# Side-chain swaps in an antibody against the EHMT1 SET domain

Target, the SET domain of mouse histone-lysine N-methyltransferase EHMT1: ARLQLYRTQDMGWGVRSLQDIPLGTFVCEYVGELISDSEADVREEDSYLFDLDNKDGEVYCIDARFYGNVSRFINHHCEPNLVPVRVFMSHQDLRFPRIAFFSTRLIQAGEQLGFDYG

Starting antibody Fv: VH: EVQLVESGGGLVQPGGSLRLSCAASGFTFSGYDMNWVRQAPGKGLEWVGEIQIAVPTGTTHYAESVKGRFTISRDDSKNSLYLQMNSLKTEDTAVYYCARTDYEDSDEVDIYTGIDPWGQGTTVTVSS VL: DIVMTQTPLSLSVTPGQPASISCKSSQSLVYGGLIGPLNWVLQKPGQSPQRLIYEASKRDSGVPDRFSGSGSGTDFTLKISRVEAEDVGVYYCMQILSSITFGQGTKLEIK

Backbone model:
Amino acid sequence: ARLQLYRTQDMGWGVRSLQDIPLGTFVCEYVGELISDSEADVREEDSYLFDLDNKDGEVYCIDARFYGNVSRFINHHCEPNLVPVRVFMSHQDLRFPRIAFFSTRLIQAGEQLGFDYG
Amino acid sequence: EVQLVESGGGLVQPGGSLRLSCAASGFTFSGYDMNWVRQAPGKGLEWVGEIQIAVPTGTTHYAESVKGRFTISRDDSKNSLYLQMNSLKTEDTAVYYCARTDYEDSDEVDIYTGIDPWGQGTTVTVSS
Amino acid sequence: DIVMTQTPLSLSVTPGQPASISCKSSQSLVYGGLIGPLNWVLQKPGQSPQRLIYEASKRDSGVPDRFSGSGSGTDFTLKISRVEAEDVGVYYCMQILSSITFGQGTKLEIK
């Protein structure tokens, strides 16, 4: 595997790379359950919600709490090495982009992955 | 076959120091976080601490009972893990094991599963 | 620290009979959908510890299928369907979610 879940310095969990990752490389997708904004508002746990700010005025979220991947453990960094990018597939409804993380610089093997939560 | 062999145990007086070594073979040592665990005579297991892979930082974590007195280090060129024990107390009397952090291979991510395998142990006795 | 509490602390079993060991954690071992940061470790007399179960229920290679782990959250169980003489030793549960802590151990003996 290219990524690893590990114990951070302050005893939380984070994701580190196992290999050097060149600038501009696709790293992983933020995977989860696609839900409406109103469904997100009533859910008890919101730590794993990723808002999809679509241009049609409707707001949807990806909730990675129950159906997700390693991306839900990627921590916030003010000087991030990942950026989330909205990806629109052919024949895809424009309200439901997929979220792909790309590297913003060379990531050295062993380095923690992070993005700016905003 | 993965092997971990501890050495450097012995008898030491309270307030003294001792350095333990763990020689690793059968795996790429530099790619694994490593642990020390101890067991006082007739007692259960107690985690002592860990050291993470050296790149980029080689972060260490310690149990409260040893923080400030024990230092874990590694030398990847020698496939070796070390435990420097200072200001030893009678309560530090134990068998000391090294153990490798283990991972389950999965799609794009390794998942931390615990510590396995364990070494054979080396005995430290702190006594007047 | 997460405190792991095992019951019973000692168990004496006739060969061929089942055995069951309970392990409770002072807080949930669920984190962000991670399941089973819970191991079971056996230390046979005069030997170093060896892992039997990881992720609460997965057997390590070479571990007989008479051993089974179950549970989630705060309550975990190790079962041995038919105890054999070689199963003698001390069983520890162990959490890896927040540092590493062990239960007190359960000593299994043959009657």

Numbering is sequential along each chain. Binder residues carry the label VH or VL, and unlabelled residues belong to the target.

The site centred on target strands bearing L3 through T8, W13 and R16, beside helical residues V70, R72 and F73. In the starting design, CDR-H3 paired its backbone with R2, L3 and L5, VH D33 formed a salt bridge with R16, and the VL loops met R7, W13 and F73.

All structures and outcomes were computed, and nothing was measured in a laboratory. Each variant was compared with its parent, the best design up to that point.

## The helical patch and the surroundings of R16

With VH Y103L and VL G32F, predicted affinity stayed about level. Leucine gave up the tyrosine's hydrogen bond to R16 and only grazed Q4. VL F32 lay against F66, but lacked the glycine's backbone hydrogen bond to R72. New packing may have offset the lost polar contacts, and the starting design remained the parent.

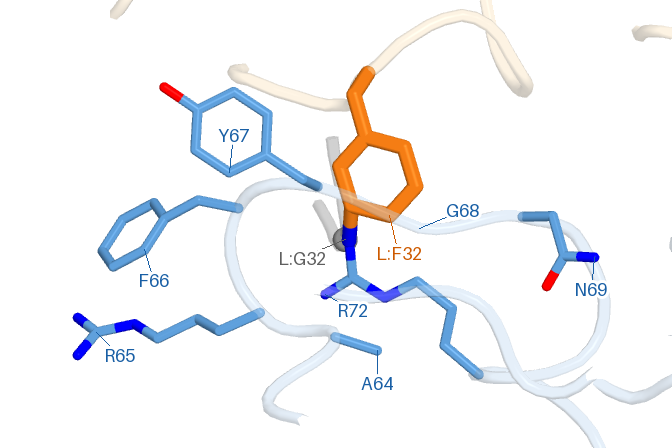
VL G32F near F66 and R72, with the old binder laid onto the new pose, the old side chain gray, the new one orange and target residues blue. Only one of the repeated predictions is pictured each time, with dashes for its possible hydrogen bonds; the discussion ignores those that don't recur across predictions.

Judged against the parent, VH V109M with VL L34M conferred no clear change in predicted binding. VH M109 kept L3 and V70 but lost Q4, while VL M34 kept F73 and exchanged L5 for W13. Both swaps preserved hydrophobic character, and the contacts they traded were perhaps of similar worth. Neither was retained.

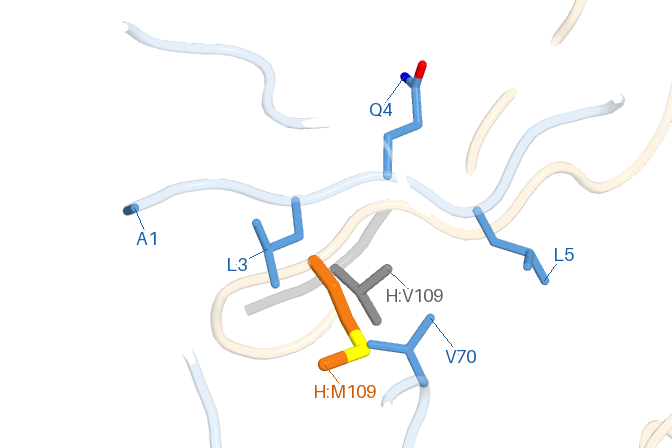
VH V109M among L3, Q4, L5 and V70.

In the VH D33K/T59A variant, the predicted hold on the target was far weaker. VH D33 had paired with R16, and VH T59 had rested against Q9. The variant could not be placed reliably, so its contacts were unknown. A positive lysine facing an arginine was a plausible cause, although the shortened threonine may have contributed.

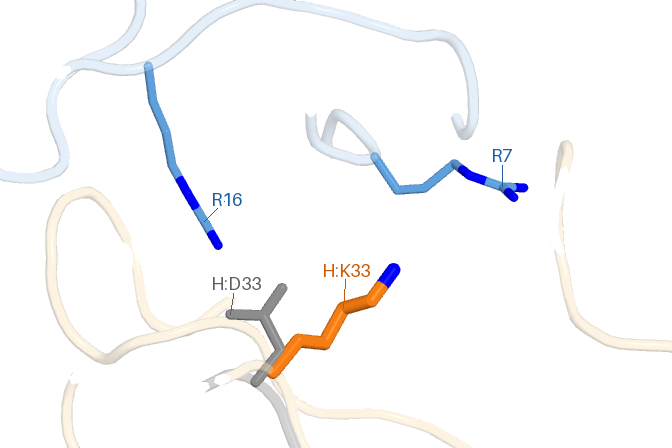
VH D33K near R7 and R16, with the variant laid onto the parent's pose.

For VH V109M with VL G32K, predicted affinity was greatly improved. Methionine again lost Q4, but now reached L5 and F73 as well as L3 and V70. VL K32 kept the backbone bond to R72 and added packing against Y48 and F73, as lysine's long hydrocarbon stem allows. VL L34 and VL P37 also met W13, and VH Y112 gained a backbone bond to L5. Since the methionine had brought no gain earlier, the lysine or the combination seemed responsible. This variant became the parent.

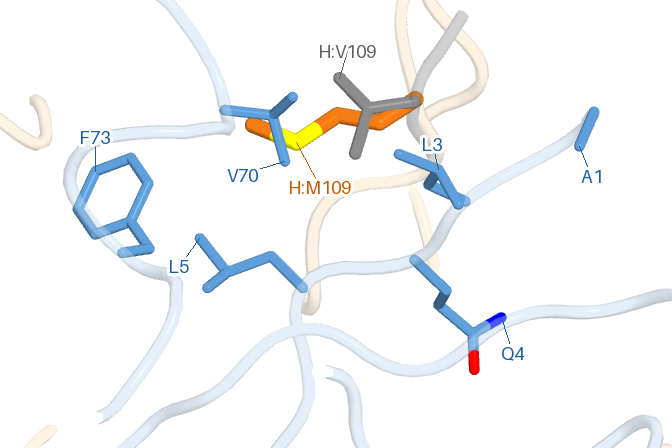
VH V109M with L3, L5, V70 and F73.

The modelled grip of the VH M109V and VL S98K variant neither tightened nor loosened appreciably. Valine gave up L5 and F73 and regained Q4, while VL K98 lost the serine's faint touch on R7. The methionine thus appeared dispensable, pointing to VL K32 as the likelier source of the preceding gain. The parent stayed in place.

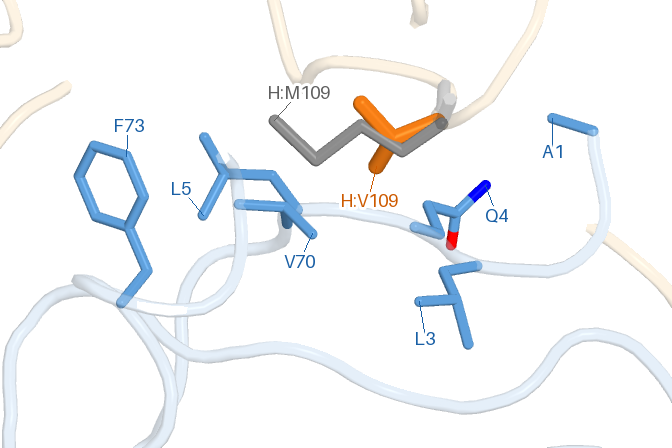
VH M109V beside L3, Q4, V70 and F73.

## The central strands

The next variant combined VH Y112T with VL L34F and was predicted to bind more weakly than the parent. Threonine kept the backbone bond to L5 and contact with W13, but lost the tyrosine's hydrogen bond and packing with R7. VL F34 added L5 to its contacts, while VL P37 left W13. Either the shorter reach toward R7 or the bulkier VL side chain could have been responsible.

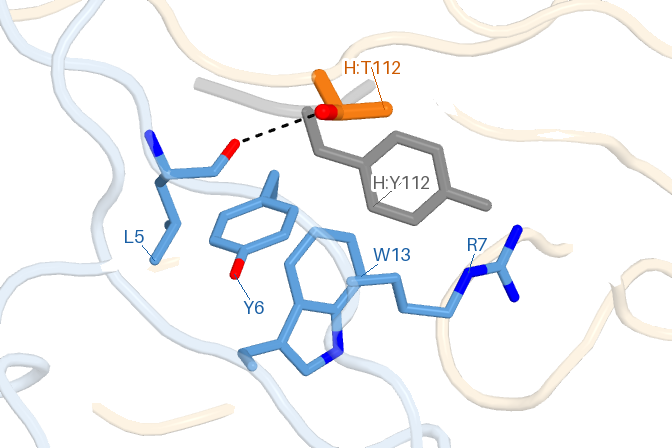
VH Y112T beside L5, Y6, R7 and W13.

With VH Y103E and VL S99E, expected affinity decreased. VH E103 hydrogen-bonded to Q4 but no longer to R16, and VL E99 exchanged a backbone bond to R7 for packing against M11. CDR-H2 also lost packing with Y6, R16 and G110, despite some new contacts. Neither glutamate formed a salt bridge, suggesting that negative charge near these arginines needed suitable geometry to help.

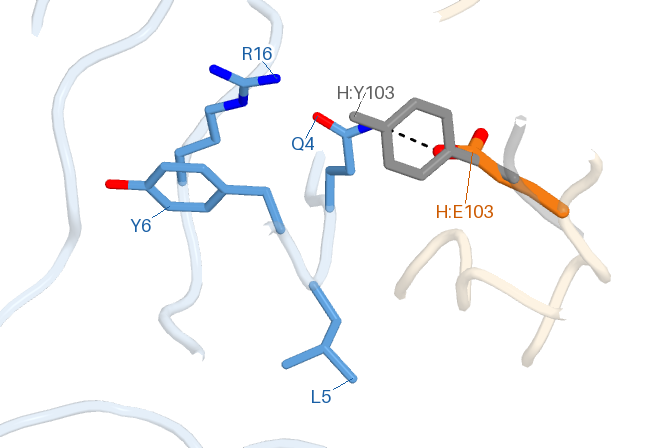
VH Y103E near Q4, Y6 and R16.

Relative to the parent, VH M109N/Y112V conferred greatly diminished predicted binding. Asparagine kept L3 and V70 but lost L5 and F73, leaving a polar amide on a hydrophobic patch. Valine retained W13 but lost R7 and the backbone bond to L5. The cost of shielding an amide from water may have compounded the disrupted strand pairing, though the two effects could not be separated.

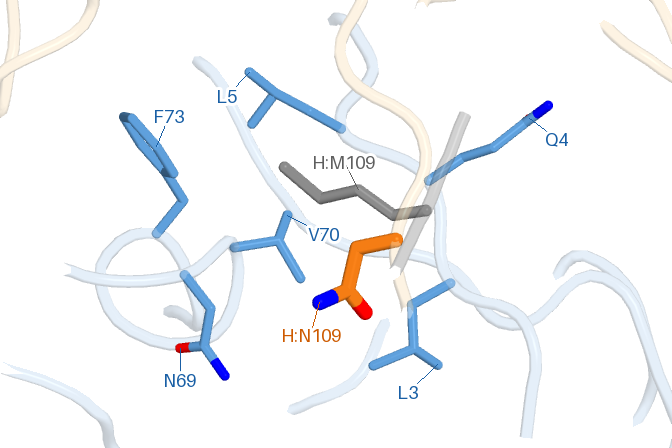
VH M109N among L3, L5, V70 and F73.

In the VH Q52N/D110S variant, the computed hold was stronger. VH N52 kept its hydrogen bond to the R7 backbone while giving up Y6. VH S110 lost a salt bridge to R2, preserved the backbone bonds to L3 and L5, and added a hydrogen bond to Q4. CDR-H2 gained contacts with G110 and E111, although VH P56 left G110 and VH M109 left L3 and F73. The shorter side chains may have let both loops settle more comfortably. Both swaps were carried forward.

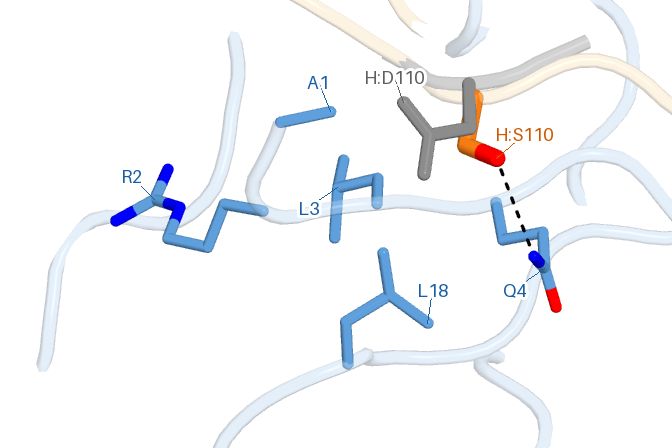
VH D110S alongside R2, L3 and Q4.

For VH I53P with VL S98A, predicted affinity was compromised. Isoleucine had lain against R16 and G110, whereas proline only brushed R16, and nearby VH V55 lost G110 and E111. VL A98 gained a backbone bond to R7, while VH Y112 lost its hydrogen bond there. Proline restricts the backbone and may have drawn CDR-H2 away from the target.

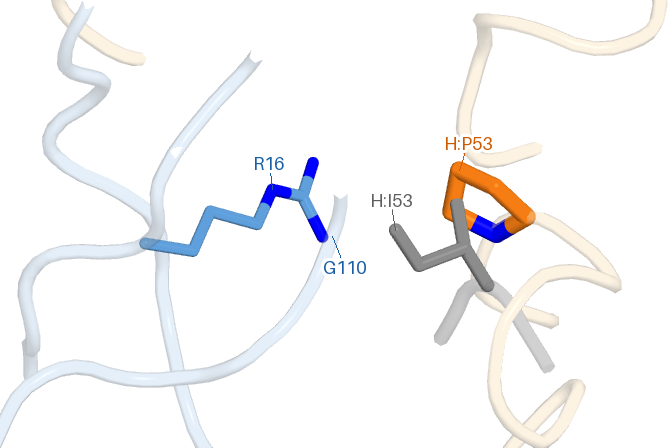
VH I53P near R16 and G110.

## CDR-H3 along the target's N-terminal segment

The predicted grip of the VH D107F/Y112V variant was about that of the parent, which was kept. Like the aspartate before it, VH F107 scarcely reached A1. This time VH V112 preserved the backbone bond to L5 and nestled against Y6, R7 and W13. Tyrosine was apparently replaceable in a setting where a smaller residue could maintain those contacts.

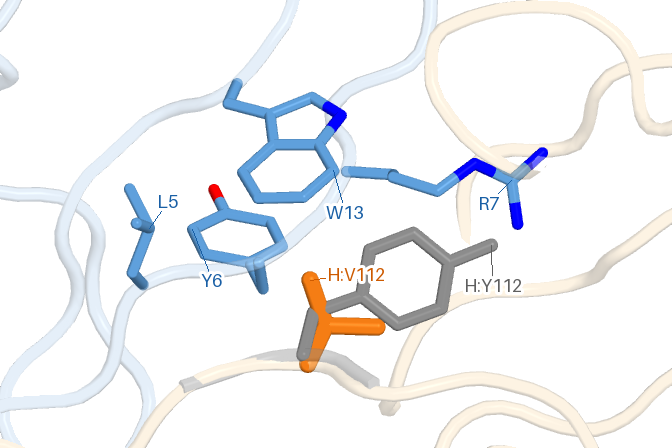
VH Y112V with L5, Y6, R7 and W13.

VH S106K/M109F was evaluated next and was expected to bind about as strongly as the parent. Lysine lost the serine's marginal contact with A1, and phenylalanine added L3 to the methionine's contact with V70. The patch seemed to accept hydrophobic side chains of several sizes without rewarding bulk. Neither swap was kept.

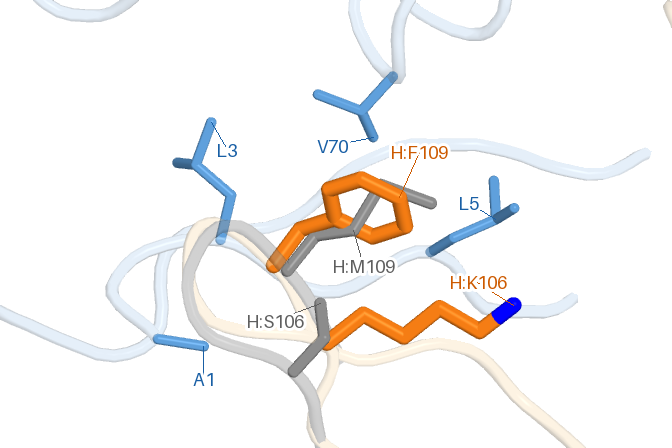
VH S106K/M109F near A1, L3, L5 and V70.

With VH D102A/M109V, predicted affinity increased. Direct contacts did not explain why: neither VH D102 nor its replacement engaged the target steadily, and valine met V70 just as methionine had. Nearby, however, VH D107 gained a backbone bond to A1, and VH E108 gained them to R2 and L3. The swaps may have favored a loop shape with longer strand pairing. This variant became the parent.

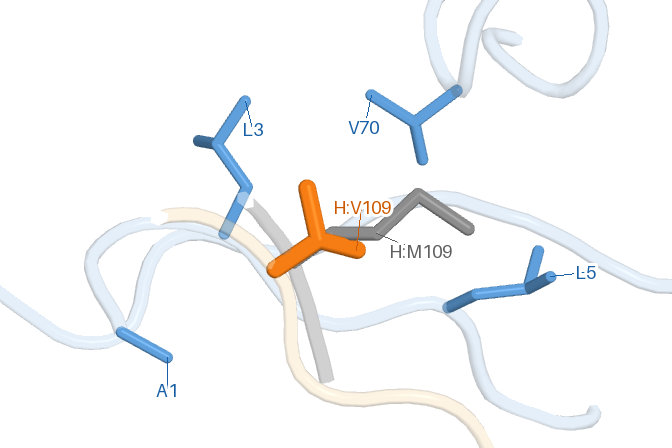
VH M109V near A1, L3, L5 and V70.

## Around R7 and W13

Compared with that parent, VH V55L/Y112I conferred much weaker predicted binding. Leucine met A109 where valine had met G110. Isoleucine kept the backbone bond to L5 but leaned on Y6 in place of R7 and W13. Contacts from VH N52 to R7, VH T59 to Q9 and VH D107 to A1 also disappeared, suggesting a wider shift that either swap could have started.

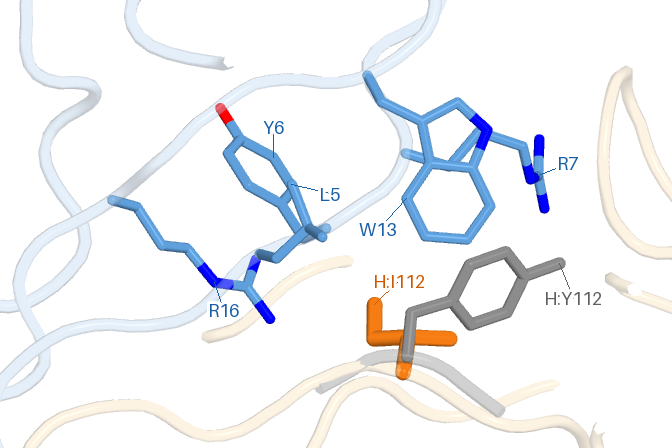
VH Y112I among L5, Y6, R7 and W13.

In the VH D33R and VL L34M variant, the modelled hold was weaker. Arginine hydrogen-bonded to the R7 backbone, but the salt bridge was gone and its positive charge sat close to R7 and R16. VL M34 kept W13 and lost F73. Because that methionine had been tolerated earlier, and both variants with a basic residue at VH 33 fared poorly, charge reversal was the likelier cause.

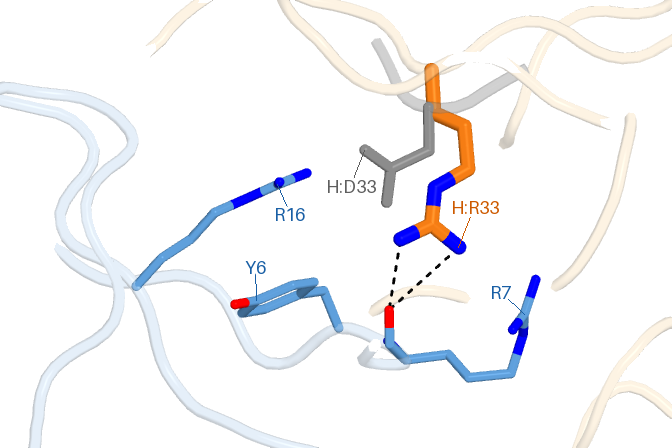
VH D33R near Y6, R7 and R16.

For VL S98K/S99P, predicted affinity was essentially unaltered, and the parent was retained. Lysine remained at the fringe of R7. Proline, which has no backbone amide hydrogen, replaced the serine's backbone bond to R7 with packing, and VL I96 also lost its bond to R7. This edge of CDR-L3 appeared to tolerate some exchange of contacts.

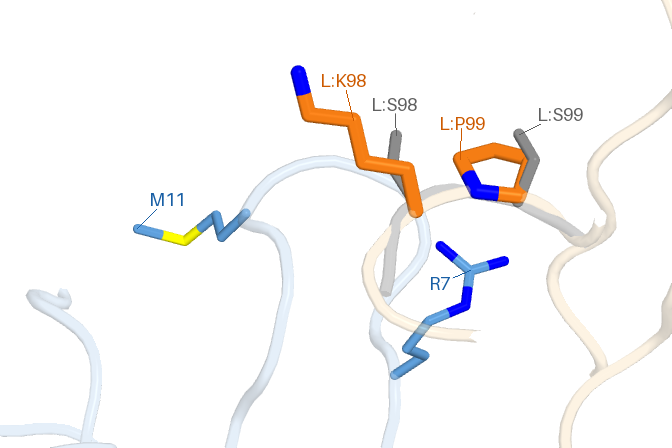
VL S98K/S99P beside R7 and M11.

## The whole interface

The best design carried VH Q52N/D102A/D110S and VL G32K, with VH 109 back at its original valine. It was predicted to bind far more strongly than the start, and its interface was modelled with confidence.

Final sequence: VH: EVQLVESGGGLVQPGGSLRLSCAASGFTFSGYDMNWVRQAPGKGLEWVGEINIAVPTGTTHYAESVKGRFTISRDDSKNSLYLQMNSLKTEDTAVYYCARTAYEDSDEVSIYTGIDPWGQGTTVTVSS VL: DIVMTQTPLSLSVTPGQPASISCKSSQSLVYKGLIGPLNWVLQKPGQSPQRLIYEASKRDSGVPDRFSGSGSGTDFTLKISRVEAEDVGVYYCMQILSSITFGQGTKLEIK

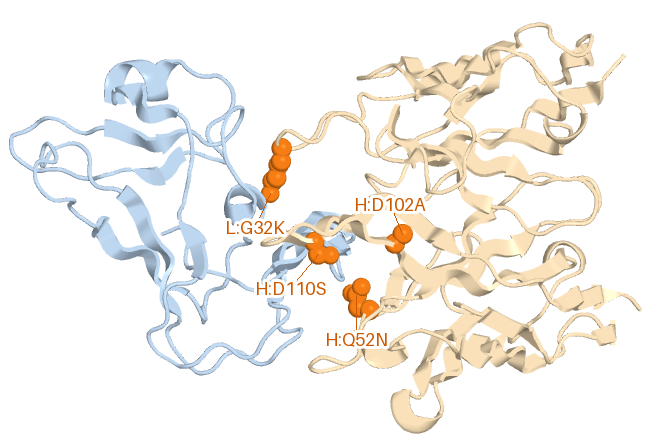
The final complex, with the target pale blue, the binder pale orange and side chains that differ from the start as orange spheres.

The predictions favored a binder whose CDR-H3 backbone paired with the target from A1 to L5, through VH 107, 108, 110 and 112. Small polar residues at VH 52 and VH 110 were favored together, as was alanine at VH 102 with valine at VH 109. Against V70, VH 109 accepted valine, methionine or phenylalanine. Tyrosine was the most dependable choice at VH 112, and the only replacement tolerated there still packed against both R7 and W13.

Around that strand, the predictions favored an acidic VH D33 opposite R16, a hydrophobic VH I53 against R16 and G110, and a long VL K32 reaching Y48 and F73 while its backbone held R72. VL Y31 and VL L34 supplied packing over W13 and F73.

Because swaps came in pairs, the features to avoid remained inferences: positive charge at VH 33, proline at VH 53, a polar residue at VH 109, glutamates at VH 103 and VL 99 together, and any change that drew VH 112 away from R7.